# Nanobody design against a Bacillus four-helix bundle protein

A glutamate juts from one helix of the target, a four-helix bundle protein from the Bacillus cereus group, beside a stretch of small polar and hydrophobic residues. This helical face was the site for a nanobody (VHH). Nothing here was measured: all structures and binding effects were computed predictions.

Target sequence: MIDVKDPVFISYCESLIDKTYKILPLYEEKNVGLASNIESLVIEVFGLHRVIDKLRLSAEYVTLVSTLKALEIYIKEDVISHREIKREVFKCIGLIKKIREVAMQSGE

Starting nanobody: DVQLQASGGGSVQAGGSLRLSCVASQNVSDFDYTGWYRQVPGSQRERVALIILNVPFYAGSVEGRFTISRDNAKNSIYLQMNNLKPEDSAVYYCRASLGGTYWGQGTQVTVSS

Backbone model:
């Protein structure tokens, strides 16, 4: 079980921001793998609660998982506009940054 | 197999309120997600609201006016619709996902100006 204060988790948040941001170019190029990419990301992020201690207590984490799942649903159903997906992607990035900031502020 | 029964539609004046209900045949807490969609004749069904892990998501056209909720004890999903406008007139459908997609029958909402 890894603590949210662990430097590995903080560094992982940076990688997660990059993966999340890349949803936008995949959407813009109409990449047929976008839905699968988001589905994999949902599975990866949701799975963190099994290895990161107390992560499920974070409202930011629950909202992040829910928003990524919403994006997966929207893409699979072809019901999201470019403006909407951009908004939701930046919302996810903001949530990851807040999770990382809280972890850095824990006074390692 | 999941069965959904939607109700609560009707006719109201603009500015009025309605509450839609959707009763499920099993615990609503078991669903991957739930939501409400609406459809005007000749158009595609559009998303109105979703609940995913207790987090609500709304279409921009209804945000601030509609509230999606659920009551696990009653196996029910609700859509509270306030400050209704004529453009909200549609057939409303509840939706649930549990390994597959399930739809309720529609309930008509008519908002007169």

Numbering runs sequentially along each chain, not by an antibody scheme. Initially, the target's Glu77 paired with the nanobody's Arg95 and Tyr37, while CDR2 lay across target residues Val65 to Ala70. Every change was made to the nanobody, and each candidate was built from and compared with the best design so far.

## 1. I52L

I52L, in CDR2, ranked lower. Ile52 had rested against the target's Ser66, Lys69 and Ala70, with a backbone hydrogen bond to Ser66. The leucine version could not be placed reliably, so its contacts offered no explanation.

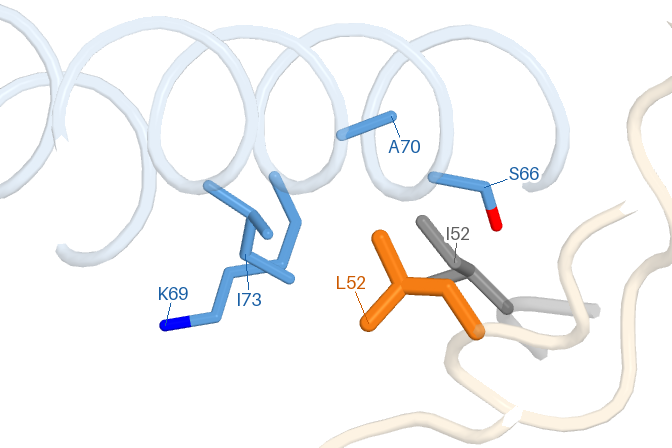
I52L near target Ser66, Lys69, Ala70 and Ile73, with the old side chain gray, the new one orange and target residues blue. Here and below, any dashes link polar atoms that lie close in one sampled model; a bond that most other predictions lack is treated as absent in the text.

## 2. Y33V

The modelled interface improved with Y33V, in CDR1, and the change was kept. Tyrosine and valine both touched the target's Ile73. Valine is a reasonable partner for that hydrophobic side chain, but the contacts did not explain the gain.

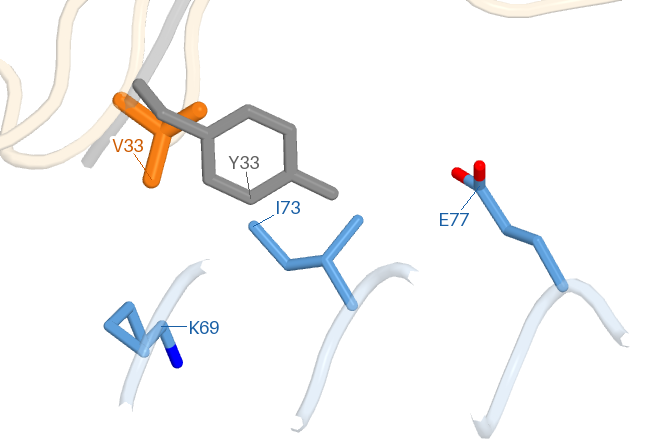
Y33V beside target Lys69, Ile73 and Glu77.

## 3. R95F

R95F, in CDR3, had a strongly negative predicted effect. Arg95 had formed a salt bridge with the target's Glu77, which phenylalanine cannot do. That loss probably explained why no dependable binding arrangement emerged.

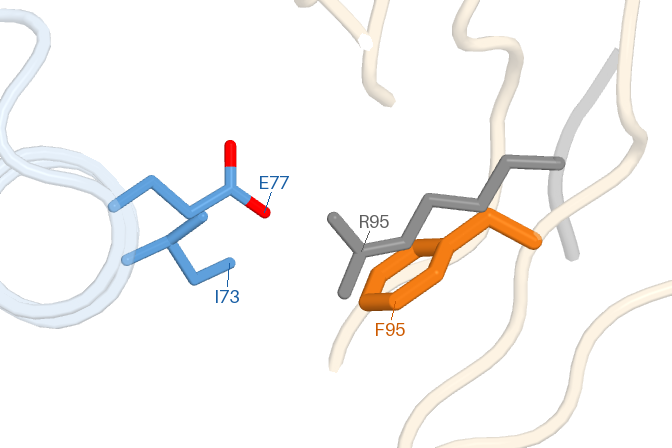
R95F with target Ile73 and Glu77.

## 4. F57T

With F57T, in CDR2, the candidate ranked far lower. The phenylalanine ring had covered the target's Ser66, Thr67 and Ala70. The smaller threonine may have left too much of that patch uncovered, and the complex's geometry became uncertain.

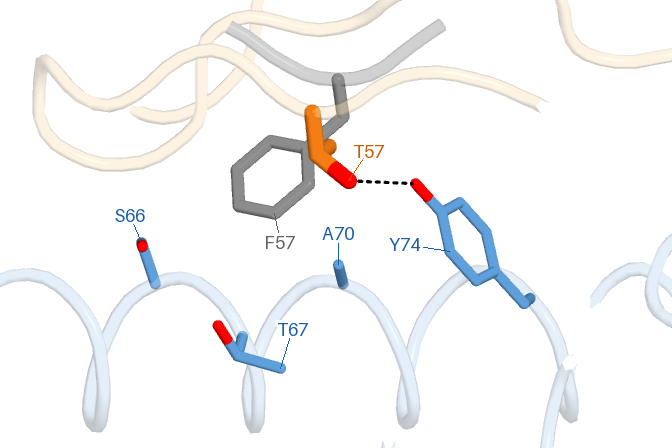
F57T near target Ser66, Thr67, Ala70 and Tyr74.

## 5. I52L

I52L, now alongside Val33, made the modelled interface deteriorate sharply. Ile52's contacts with target Ser66, Lys69 and Ala70 again gave way to an unresolved arrangement. Leucine differs only in branching, so shape may have mattered in this background.

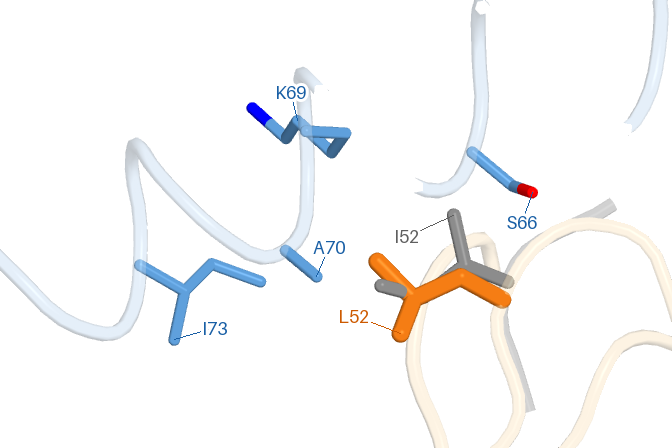
I52L against target Ser66, Lys69, Ala70 and Ile73.

## 6. R95S

The predicted effect of R95S was strongly negative. Serine is short and uncharged, so it could not replace the salt bridge to the target's Glu77, and the nanobody found no trustworthy position. With both phenylalanine and serine failing, the missing charge was the likely cause.

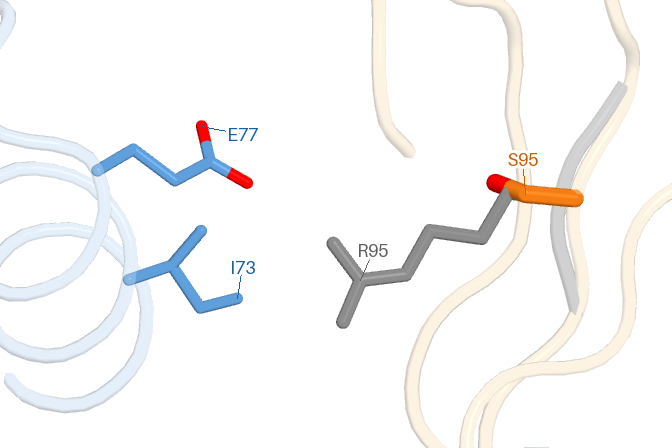
R95S laid onto the earlier design's pose, with target Ile73 and Glu77.

## 7. L53D

L53D, in CDR2, ranked much lower. Leu53 had leaned on the target's Val65, whereas the aspartate version could not be positioned with confidence. Pressing a carboxylate against a nonpolar surface would probably cost it favorable contact with water.

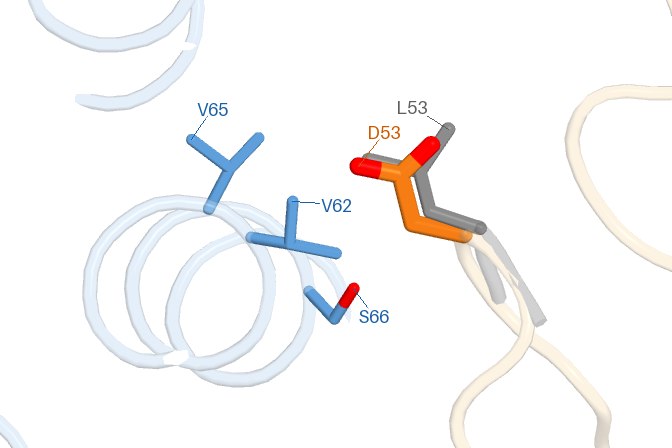
L53D laid onto the earlier design's pose, with target Val62, Val65 and Ser66.

## 8. I52V

The modelled interface deteriorated with I52V. Valine kept the backbone hydrogen bond to the target's Ser66 and touched Lys69, Ala70 and Ile73, but no longer nestled against Ser66. The nanobody's Leu53 reached Ser66 and Lys69, while its Leu50 left Ile73. The shorter side chain may have fitted the helix less snugly.

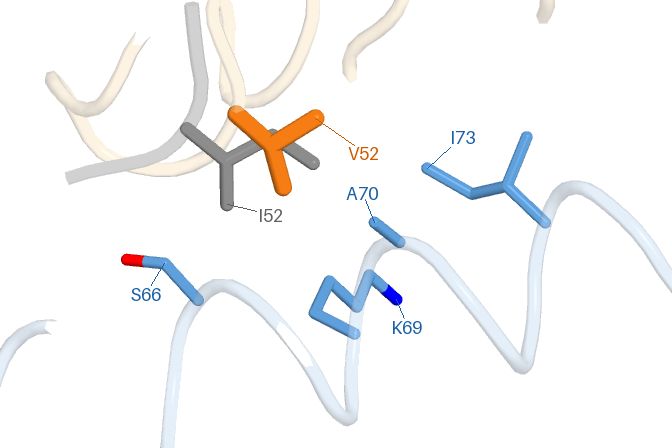
I52V among target Ser66, Lys69, Ala70 and Ile73.

## 9. I52Y+F57T

I52Y+F57T ranked about level with the best design so far and was not adopted. Tyr52 kept the backbone hydrogen bond and lay against target Val65, Ser66 and Lys69, while Thr57 touched only Thr67. The nanobody shifted, bringing its framework residues Tyr37 and Arg47 to the target's loop at Val79 and Ile80. Since F57T alone had ranked far lower, tyrosine apparently compensated, perhaps through this repositioning.

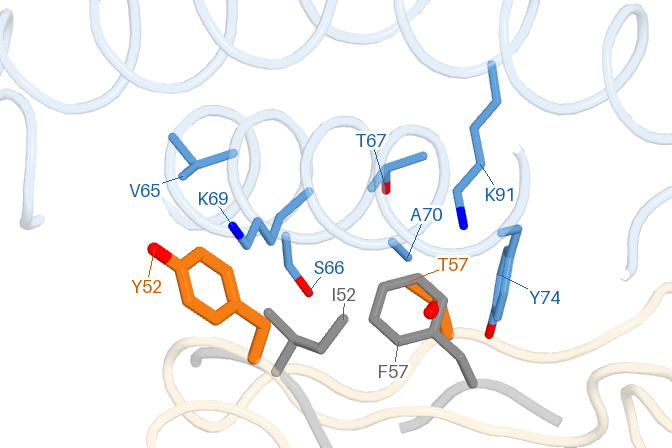
I52Y+F57T with target Val65, Ser66, Thr67, Lys69 and Ala70.

## 10. F57H

F57H ranked far higher and was carried forward. Histidine still covered the target's Ser66, Thr67 and Ala70 and added a hydrogen bond to Ser66, suggesting that a polar ring suited these hydroxyl-bearing residues.

The nanobody's Arg47 also gained contact with target Ile80 and a salt bridge to Glu84, though it approached the like-charged Arg87. Its Tyr37 lost some contact with Glu77, and its Leu50 left Ile73.

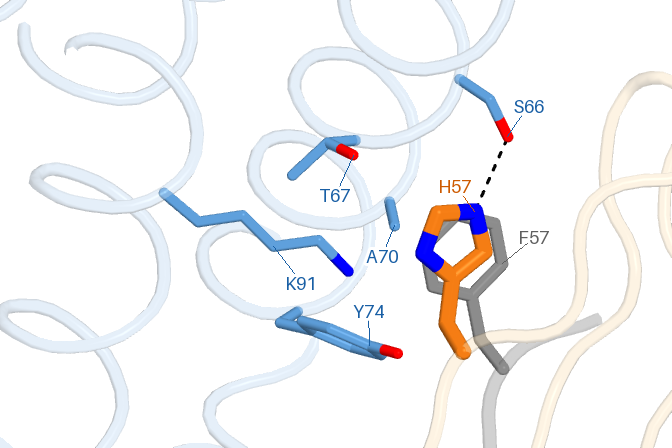
F57H near target Ser66, Thr67, Ala70 and Tyr74.

## 11. N54G

N54G, in CDR2, had an essentially neutral predicted effect and was set aside. Neither asparagine nor glycine made a lasting contact with the target, which probably explained the indifference.

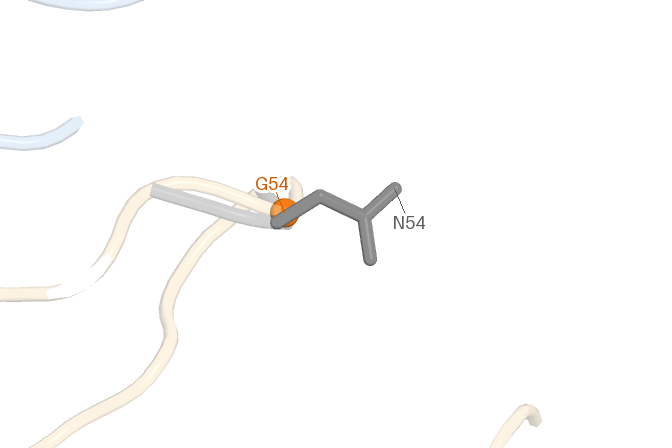
N54G, with no target residue close enough to be drawn.

## 12. I52L+S97N

With I52L+S97N the modelled interface improved, and both changes were retained. Leu52 reproduced isoleucine's contacts with target Ser66, Lys69 and Ala70, including the backbone hydrogen bond. CDR3 position 97 had no persistent target contact before or after.

Elsewhere, the nanobody's Arg47 gained a backbone-to-backbone hydrogen bond with Val79 and a salt bridge with Glu88, and its Leu50 met Ala70. Neither change could be credited alone. Leucine's earlier results suggested that it depended on its surroundings, which now included His57 and Asn97.

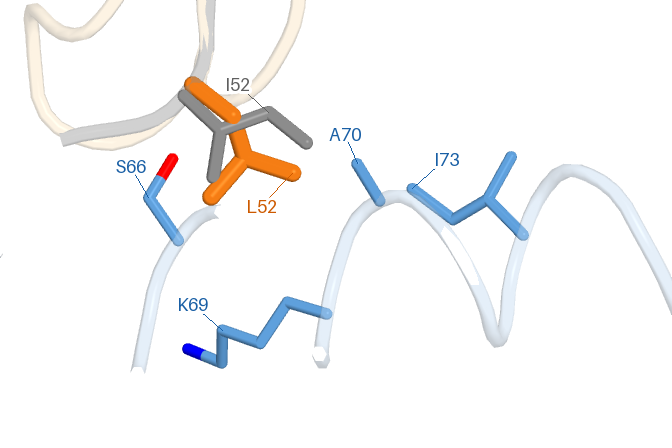
I52L with target Ser66, Lys69, Ala70 and Ile73.

## 13. L52F+L53W

The predicted effect of L52F+L53W was heavily negative. Phe52 still touched target Ser66 and Lys69 but lost Ala70 and the backbone hydrogen bond. Trp53 kept Val65, left Ser66 and spread to target Phe46, Arg56, Tyr61 and Val62.

The nanobody's Gln44 lost its hydrogen bond to Asp78, and its Arg47 came away from Val79. The two bulky rings together may have pried the framework off this target loop.

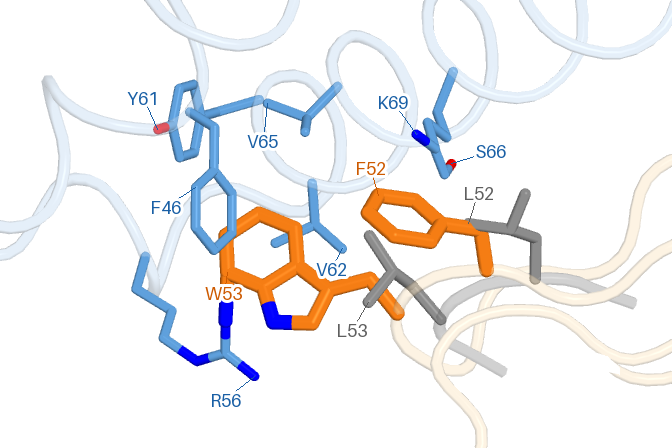
L52F+L53W near target Phe46, Arg56, Tyr61, Val62, Val65, Ser66 and Lys69.

## 14. H57S

H57S ranked far lower. His57 had hydrogen-bonded to the target's Ser66 while covering Thr67 and Ala70, and the serine version had no reliable placement. Serine can also form hydrogen bonds, so the ring's reach and surface probably mattered.

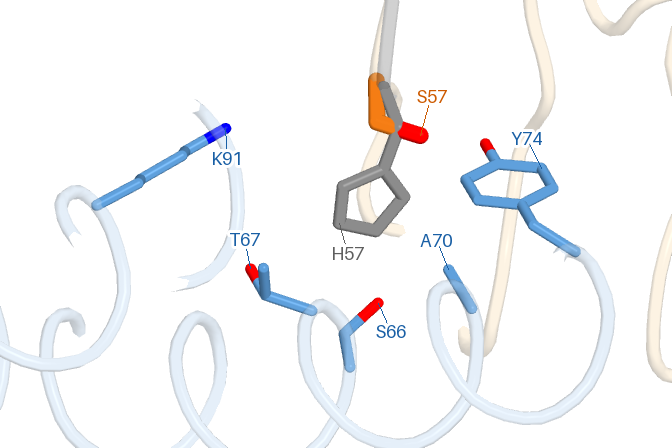
H57S laid onto the earlier design's pose, with target Ser66, Thr67, Ala70 and Tyr74.

## 15. F31L

F31L, in CDR1, left the modelled interface about as good as before and was not kept. Neither side chain engaged the target consistently, so there was apparently little to gain or lose.

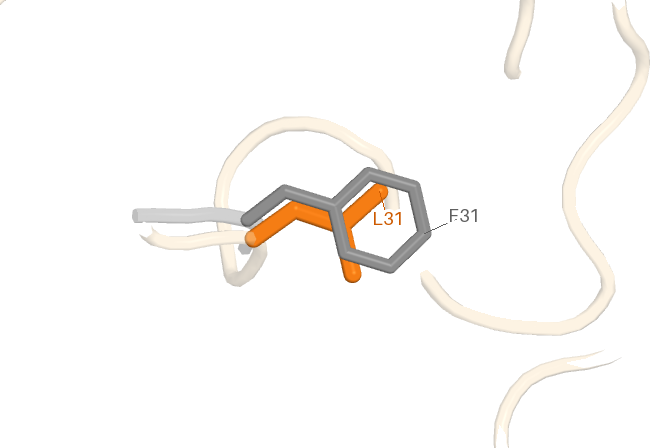
F31L, with no target residue near enough to show.

## 16. V33W

V33W ranked about the same, so valine stayed. Val33 by now only grazed the target's Ile73. Tryptophan made fuller contact, but the nanobody's Tyr37 lost its hydrogen bond to Glu77, and these effects may have cancelled.

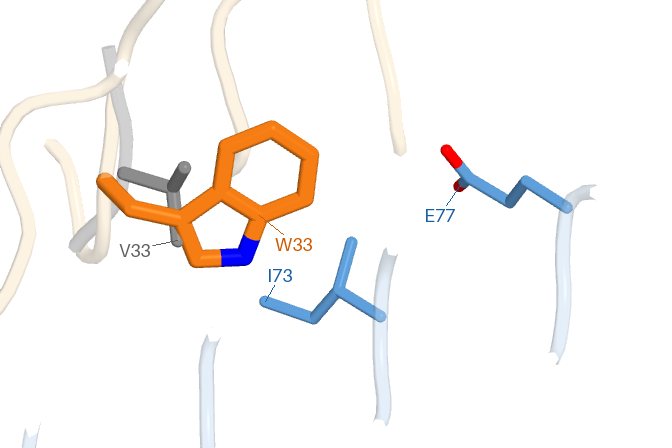
V33W beside target Ile73 and Glu77.

## Final design and what the predictions favor

The best design overall was candidate 12, carrying Y33V+I52L+F57H+S97N. It ranked far higher than the start, and its interface was predicted with confidence.

Final nanobody: DVQLQASGGGSVQAGGSLRLSCVASQNVSDFDVTGWYRQVPGSQRERVALILLNVPHYAGSVEGRFTISRDNAKNSIYLQMNNLKPEDSAVYYCRANLGGTYWGQGTQVTVSS

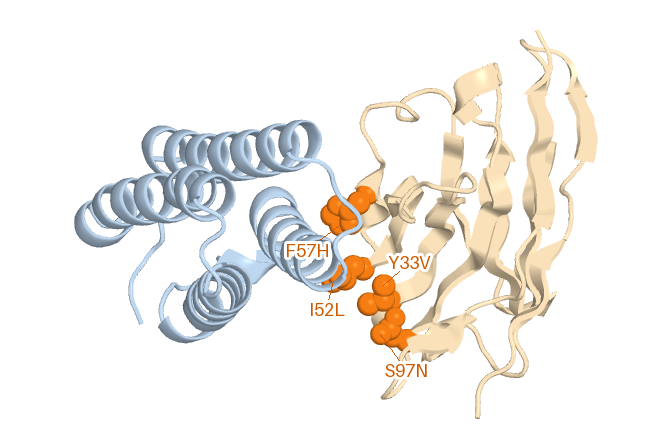
The final complex, with the target pale blue, the nanobody pale orange and side chains that differ from the start as orange spheres.

The predictions favored a positive charge opposite the target's Glu77, supplied by nanobody Arg95, and a ring over the target's Ser66, Thr67 and Ala70, best supplied by the hydrogen-bonding His57. Next to these, they favored leucine at nanobody position 53 against Val65, and a medium-sized aliphatic residue at 52 with its backbone bonded to Ser66. The choice between isoleucine and leucine there depended on the rest of the design.

The framework also contributed, although it was never varied. Its Tyr37 bonded to target Glu77, Gln44 to Asp78, and Arg47 to Val79, Glu84 and Glu88, while its Glu63 paired with Arg87. Nanobody positions 31 and 54 tolerated the changes tried, and position 33 showed no simple size preference.

The predictions argued against removing the charge at nanobody position 95, putting aspartate at 53, shrinking 52 to valine, introducing bulky rings at 52 and 53 together, or placing a small residue at 57 without a compensating change.